The target is a carbohydrate binding domain-containing protein from Thermoactinomycetaceae.

Target sequence: MACSNRNLLLNSRFLQGLPPWTGGNIKIVRNPVSRNDLAVLMRAGNPNANSVLKQTVYGPFERGCAYYLYFRVLNLTPARLFATVSYQDINGNIIRSTPLFILLGKESRLKWEPYFTIVPPPPDNVHRASVVLLLTSGTVLADNIVLASHQV

Starting minibinder sequence: MLKKLIIVDIKLYKALQKDDSSKAAKYAEEYEKLYPKVKEELKGKKSASVEYEEDGYIYTLTLDNGLAWLDKKPIN

Structure prediction before any mutation:
């Protein structure tokens, strides 16, 4: 009852282009499985060409709730994906961070796979949170990226 | 292994704070290599934590129920 499952992230489906998502080596493309849908292409190239997708949100945060990070990925190649949720104080300093590692298979697959994890609750002095997806190798499509409160 | 993991996690934290994706990728990969070894070392325990003091802050790495997170607090 105390935790609403309300998604803090805006434009989770990329239907309005990239904003407010930011990053590098990313591009909006048509979803190959559902032609009325869009996704973000993330492509990591050489060692200095990581792909980054980021959004920062300002709450409101529900105290006493865990949060979950959910997204769907379609890997076009074998890929290494890192994600993190970072809570920040009023000065923008990270006060809590939670890494999540996803190894997206040893072979390419043309099938959307969901990824879900619970993340620790925001600390009492939280002011904002950042979700970062960082692709360190390979090429993927990402969609349906959600950060929402979870009843534990 | 837990002391090695918090040091890498702090470096990862600092890279993320500065939006330095190259260093973030480097330290994320180091973290990924260490994490399974730490989990094996902690097999049978529900939780563990370690502290590390640097630059006027106390960092705490917590592992609990399969989750890991890093807290940063100033030294009073």
């Amino acid at each position: 009852m105390a935790c609403s499952n309300r998604n803090l992230l805006l434009n989770s489906r990329f239907l309005q282009g990239l904003p407010p998502w930011t990053g590098g080596n990313i591009k909006i493309v048509r979803n190959p499985v559902s032609r009325n849908d869009l996704a973000v292409l993330m492509r990591a190239g050489n060692p200095n060409a990581n792909s980054v997708l980021k959004q920062t949100v300002y709450g409101p945060f529900e105290r006493g709730c865990a949060y979950y990070l959910y997204f769907r990925v379609l890997n076009l190649t074998p890929a290494r994906l890192f994600a993190t949720v970072s809570y920040q104080d009023i000065n923008g300093n990270i006060i809590r961070s939670t890494p999540l590692f996803i190894l997206l298979g040893k072979e390419s697959r043309l099938k959307w796979e969901p990824y879900f994890t619970i993340v620790p609750p925001p600390p009492d002095n939280v002011h904002r949170a950042s979700v970062v997806l960082l692709l360190t190798s390979g090429t993927v499509l990402a969609d349906n990226i959600v950060l929402a409160s979870h009843q534990v | 292994m837990l002391k090695k993991l918090i040091i890498v996690d702090i470096k990862l934290y600092k890279a993320l704070q500065k939006d330095d994706s190259s260093k973030a990728a480097k330290y994320a990969e180091e973290y990924e290599k260490l994490y399974p070894k730490v989990k094996e070392e902690l097999k049978g325990k529900k939780s563990a934590s370690v502290e590390y003091e640097e630059d006027g802050y106390i960092y705490t790495l917590t592992l609990d129920n399969g989750l890991a997170w890093l807290d940063k607090k100033p030294i009073n």

All structures and effects on binding described here came from computation, and none was measured in an experiment.

## Mutant 1: Q17T/A68W

Q17, in the binder's first helix, lay against target I94 and hydrogen-bonded to the target backbone at G92 and I94. A68, in the binder's third strand, only grazed target S97, T98 and P99. With Q17T/A68W, predicted affinity fell, and the starting design remained the parent sequence.

W68 made a backbone hydrogen bond to target T98, but T17 lost its hydrogen bonds and binder L16 lost contact with target T84. Threonine was probably too short to reach the target loop, although the tryptophan may have shared the blame.

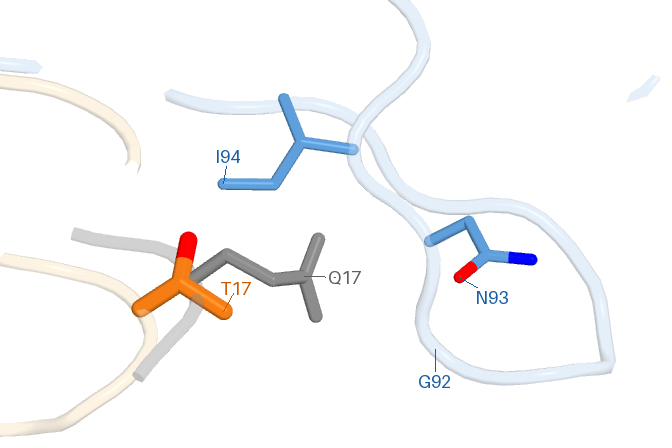
Q17T is shown near target G92, N93 and I94, with the old side chain gray, the new one orange and the target residues blue. Here and below, any dashes link polar atoms that lie close in one sampled model; the text goes by what most predictions agree on, which may be fewer bonds.

## Mutant 2: K72R

K72, in the binder's third strand, formed a backbone-to-backbone hydrogen bond with target I95. K72R left predicted affinity essentially unchanged and was not adopted.

R72 made the same bond. Because that contact used only main-chain atoms, exchanging one long, positively charged side chain for another presumably mattered little.

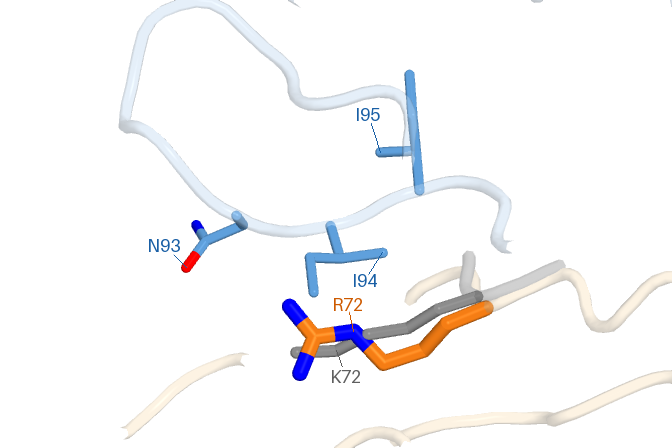
K72R is shown with target N93, I94 and I95.

## Mutant 3: S21E/W69M

S21, in the binder's second helix, made a backbone hydrogen bond to target N50, while W69 in the third strand covered target R96, T98 and P120. S21E/W69M came out about level in the prediction, so the parent sequence stayed.

E21 hydrogen-bonded to target N50 and touched V52, and M69 kept R96 and P120 but not T98. Nearby, binder L67 shifted from target I118 to V119 and P120. Gains and losses may have canceled, with methionine supplying enough nonpolar surface to stand in for the ring.

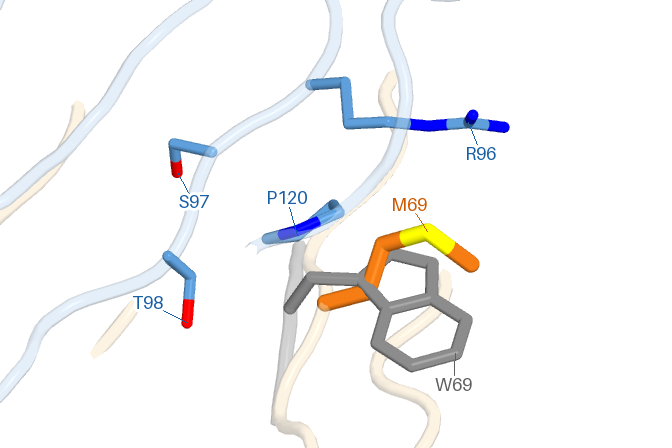
W69M is shown with target R96, S97, T98 and P120.

## Mutant 4: L12F/L67Y

Binder L12, in the first helix, rested on target F82, and binder L67, in the third strand, on target I118. L12F/L67Y was predicted to impair binding severely and was discarded.

Y67 reached target T117 as well as I118, but F12 left F82 and only brushed L134. Binder Q17 also lost its hydrogen bond to target I94. One or both rigid rings may have fitted poorly enough to shift the first helix.

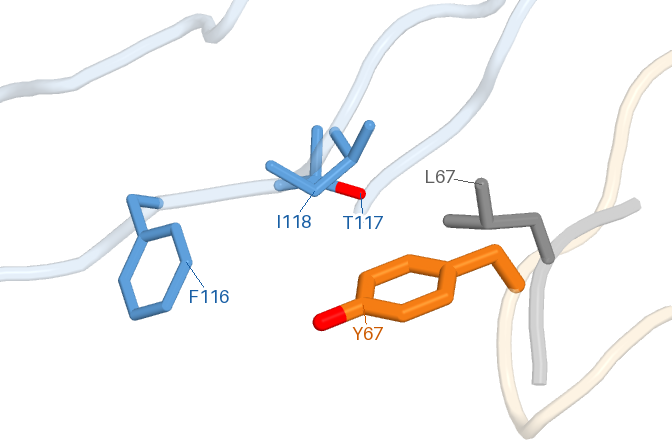
L67Y is shown with target F116, T117 and I118.

## Mutant 5: N65G/L67I

N65 sat in a binder loop with no lasting target contact, close to L67 and its partner, target I118. Predicted affinity rose with N65G/L67I, and this mutant became the parent sequence.

I67 touched target P120 in addition to I118, while G65 stayed clear of the target. The β-branched isoleucine plausibly suited both the strand and this nonpolar patch, and glycine may have eased the turn before it. Their contributions were not separated.

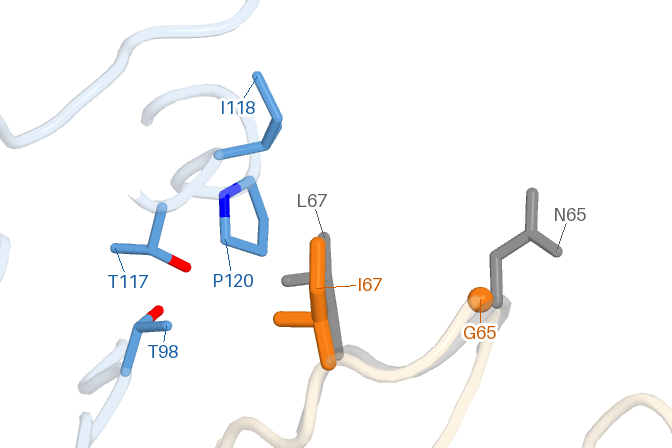
L67I and N65G are shown with target T98, T117, I118 and P120.

## Mutant 6: A24T/A68Y

A24, in the binder's second helix, made only glancing contact with target L134, as binder A68 did with target S97, T98 and P99. A24T/A68Y came out far behind in the prediction and was dropped.

T24 settled against target L134, but Y68 merely skimmed T98 and P99, and binder Q17 lost its hydrogen bond to target G92. Both substitutions added bulk where alanine was already near the target, so either could have nudged the binder out of position.

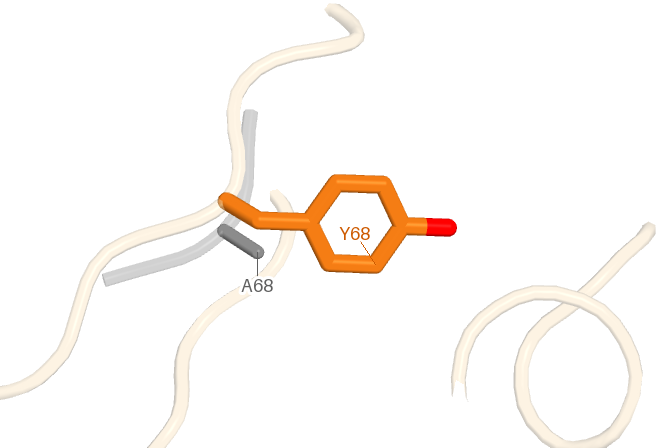
A68Y is shown with no target residue close enough to be drawn.

## Mutant 7: L16P

L16 projected from the binder's first helix onto target T84. With L16P, predicted affinity fell sharply, and the parent sequence was retained.

The mutant could not be placed reliably on the target, so its contacts were unknown. Proline lacks the amide hydrogen that a helix needs, and it probably distorted the segment that also carried binder Q17.

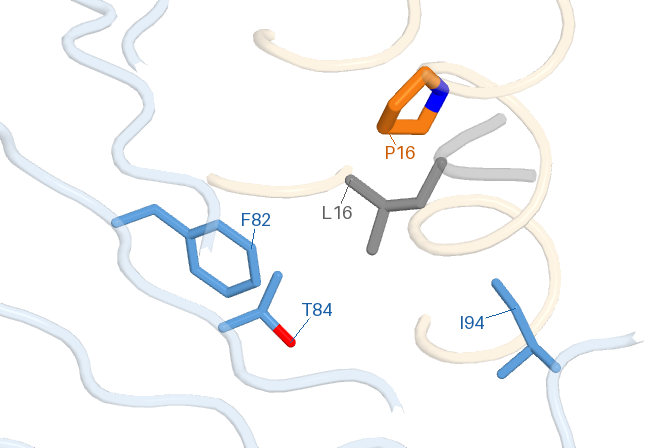
L16P is shown with target F82, T84 and I94.

## Mutant 8: Y31Q/L70I

Y31, in the binder's second helix, lay against target P99 and F101. L70, in the third strand, paired through its backbone with target S97. Y31Q/L70I was predicted to diminish binding and was not kept.

I70 preserved the backbone bond and added side-chain contact with target S97, whereas Q31 lost F101 and only grazed P99 and its neighbors. Aromatic rings pack well against proline and phenylalanine, so losing the tyrosine was the likelier cause, though it was not tested alone.

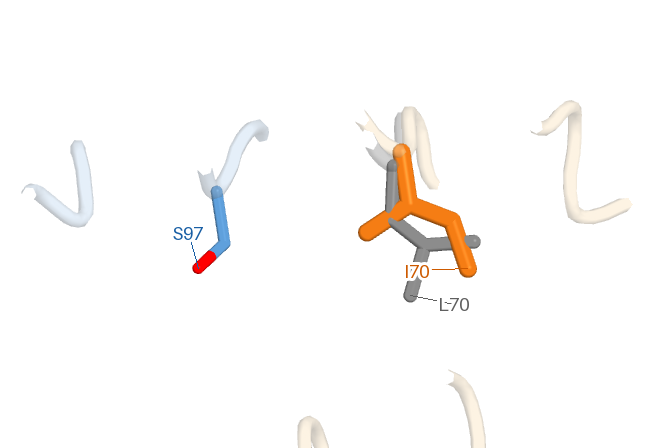
L70I is shown with target S97.

## Mutant 9: A28E/E32Q

In the binder's second helix, A28 touched target F82, and E32 lay against target F101 while forming a salt bridge with R80. Predicted affinity was lower for A28E/E32Q, which was set aside.

E28 contacted target F82 and F101, and Q32 kept F101, but the salt bridge was gone. The negative charge had in effect moved from an arginine partner to an aromatic surface, probably an unfavorable exchange at both ends.

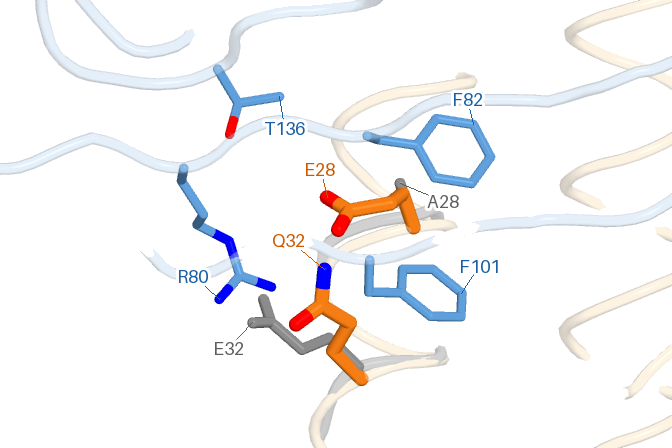
E32Q and A28E are shown with target R80, F82, F101 and T136.

## Mutant 10: Q17N/I67A

Binder Q17 hydrogen-bonded to the target backbone at G92 and I94, and binder I67 covered target I118 and P120. Q17N/I67A came out well behind in the prediction, a large loss that left the parent sequence in place.

N17 still touched target I94 but made neither hydrogen bond, and A67 scarcely reached I118. Asparagine carries the same amide as glutamine on a chain one carbon shorter, which suggested that reach mattered. Lost nonpolar packing at position 67 probably added to the cost.

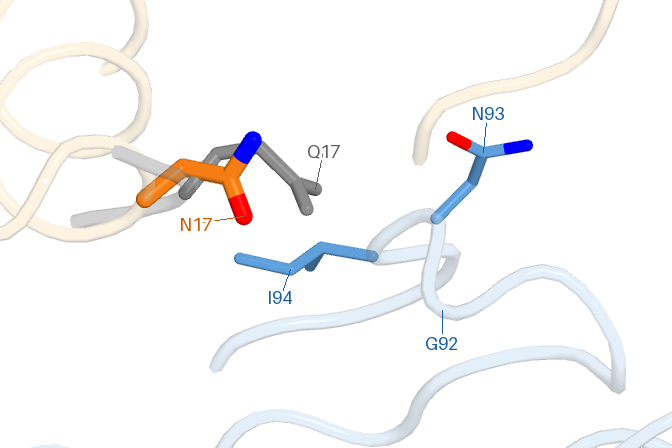
Q17N is shown with target G92, N93 and I94.

## Mutant 11: E32W/W69A

Binder E32 paired with target R80 and touched F101, while binder W69 spanned target R96, T98 and P120. E32W/W69A was predicted to impair binding and was not carried forward.

W32 spread over target R80, F82, F101 and L103 but could form no salt bridge, and A69 retained only R96. The broader contact at position 32 apparently did not repay the lost charge pair and the surface uncovered at position 69.

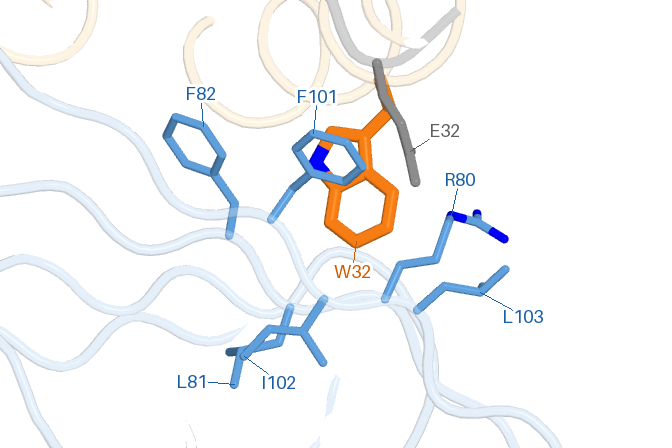
E32W is shown with target R80, F82, F101 and L103, among others.

## Mutant 12: Q17S/K72M

Binder Q17 engaged the target loop at G92 and I94, and binder K72 paired through its backbone with target I95. Predicted affinity fell with Q17S/K72M, and the parent sequence stood.

M72 kept the backbone bond, as arginine had. S17, like threonine and asparagine before it, failed to hydrogen-bond to the loop. The recurring pattern pointed to the shortened side chain, although a cost from removing the lysine's charge could not be excluded.

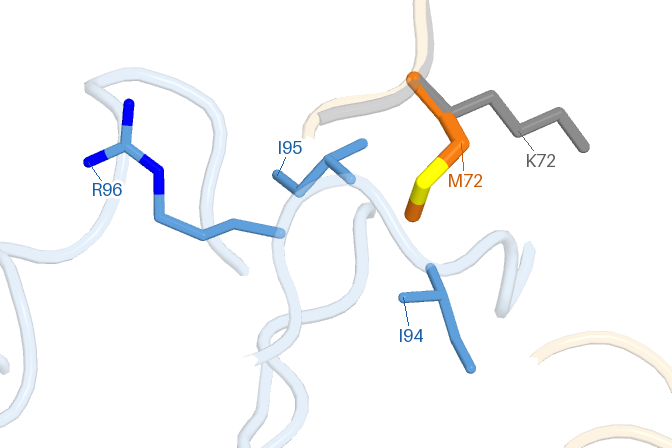
K72M is shown with target I94, I95 and R96.

## Mutant 13: L12W/E29I

Binder L12 rested on target F82, while E29, in the binder's second helix, lay only at the fringe of target T136. L12W/E29I was predicted to boost binding and became the new parent sequence.

W12 extended across target F82, T84 and P99, I29 met F82 and T136, and binder Y35 gained contact with target F101. Together the substitutions probably buried the nonpolar surface around F82 more fully. Since F12 had slipped off F82, aromatic character alone seemed insufficient, and the gain could not be assigned to either substitution.

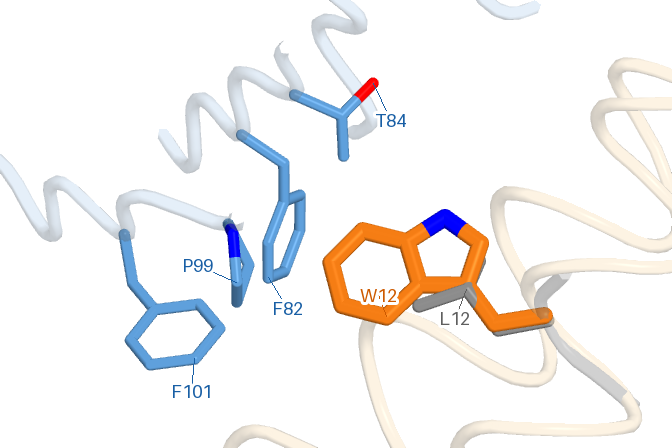
L12W is shown with target F82, T84, P99 and F101.

## Mutant 14: K45M

K45 lay in a binder loop and made no persistent contact with the target. Predicted affinity was lower with K45M, so it was not adopted.

M45 also stayed away from the target, and the contacts did not explain the result.

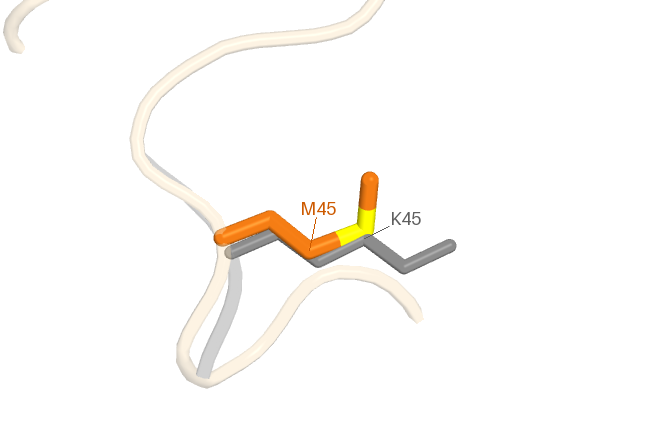
K45M is shown with no target residue near enough to be drawn.

## Mutant 15: L16F/A68G

Binder L16 sat against target T84, and binder A68 lightly touched target S97, T98 and P99. L16F/A68G came out behind in the prediction and was discarded.

F16 added target V132 and L134 to its T84 contact, the binder's second helix picked up target P47 and N50, and G68 remained marginal. The wider contact thus did not account for the outcome. The ring may have crowded the interface, or the flexible glycine may have loosened the strand.

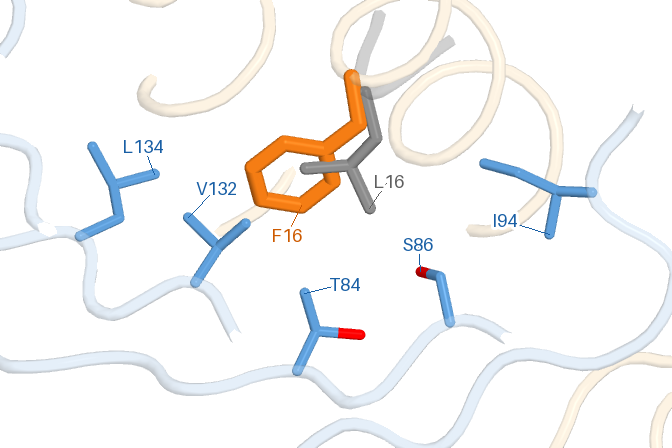
L16F is shown with target T84, S86, I94, V132 and L134.

## Mutant 16: Y13M

Y13, in the binder's first helix, lay against target I94. Its hydrogen bond to the I94 backbone, present in the starting design, was no longer seen in the parent sequence. Y13M was predicted to improve binding and was carried forward.

M13 touched the same residue, so no new partner explained the gain. A flexible, nonpolar methionine may have conformed to the branched isoleucine better than a rigid ring did.

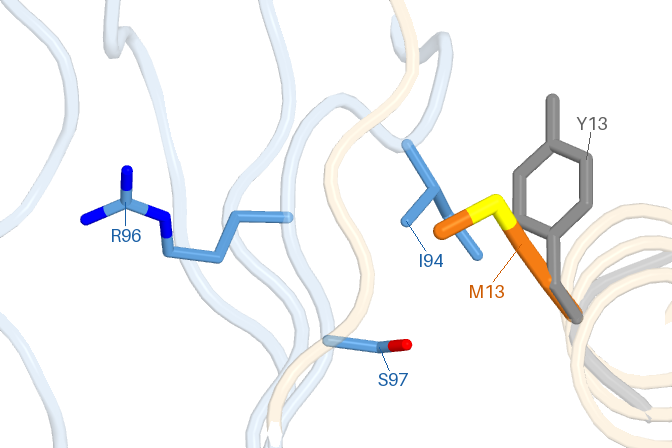
Y13M is shown with target I94, R96 and S97.

## Mutant 17: L70M

Binder L70 shared a backbone hydrogen bond with target S97. With L70M, predicted affinity fell, and the parent sequence was kept.

M70 preserved that bond, and binder D9 and M13 gained contacts with target S97. However, binder Q17 lost its hydrogen bond to target I94, and binder I29 left target F82 and T136. The side chain at position 70 may therefore have helped to set the position of the helices relative to the strand.

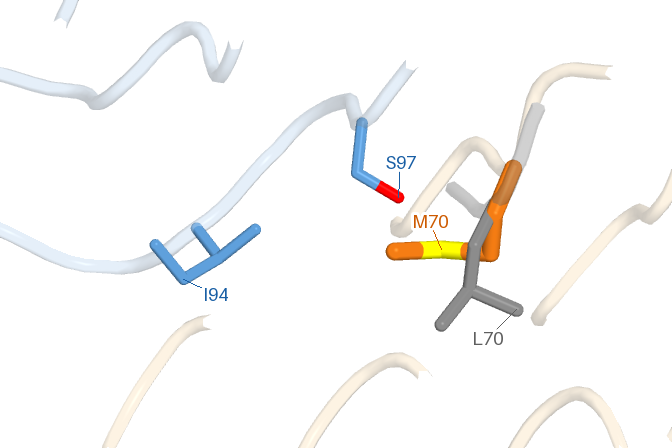
L70M is shown with target I94 and S97.

## What the predictions favor

The best design was mutant 16, which combined L12W/Y13M/E29I/N65G/L67I and had a much higher predicted affinity than the starting design, with a confidently modelled interface.

Final sequence: MLKKLIIVDIKWMKALQKDDSSKAAKYAIEYEKLYPKVKEELKGKKSASVEYEEDGYIYTLTLDGGIAWLDKKPIN

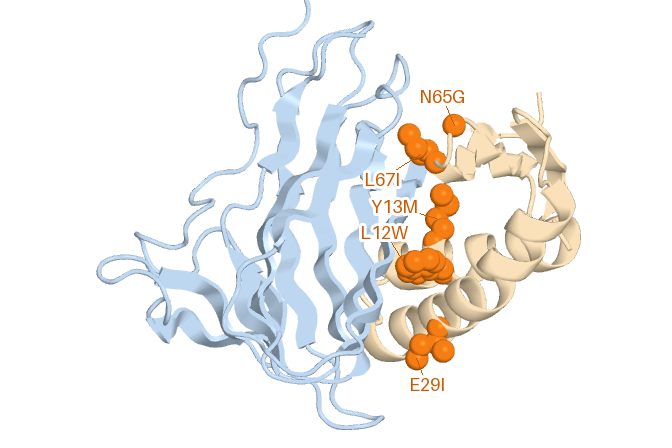
The whole final complex is shown with the target pale blue, the binder pale orange and the side chains that differ from the start as orange spheres.

The predictions favored broad nonpolar coverage of target F82, P99 and F101, supplied by binder W12, A28, I29, Y31 and Y35. Beside this patch, they favored leucine at binder position 16 against target T84 and methionine at 13 against target I94.

Polar contacts appeared to need the right length and charge: glutamine at binder position 17 to reach the target backbone at G92 and I94, and glutamate at 32 to pair with target R80. Salt bridges from binder D19 to target K54 and from binder D71 to target R96 persisted but were never tested by substitution.

The binder's third strand paired with target S97 and I95 through the backbone at positions 70 and 72. There the predictions favored leucine at 70 and accepted lysine or arginine at 72. They also favored isoleucine at 67, introduced with glycine at 65, against target I118 and P120, and a large nonpolar side chain at 69.

The predictions argued against proline at binder position 16 and methionine at 45 or 70. With less certainty, because the substitutions came in pairs, they disfavored shorter side chains at 17, a charge at 28, loss of the ring at 31 or the charge at 32, alanine at 67 or 69, and replacement of alanine at 68. Added contacts did not reliably raise predicted affinity, particularly when existing hydrogen bonds or the salt bridge to target R80 were lost.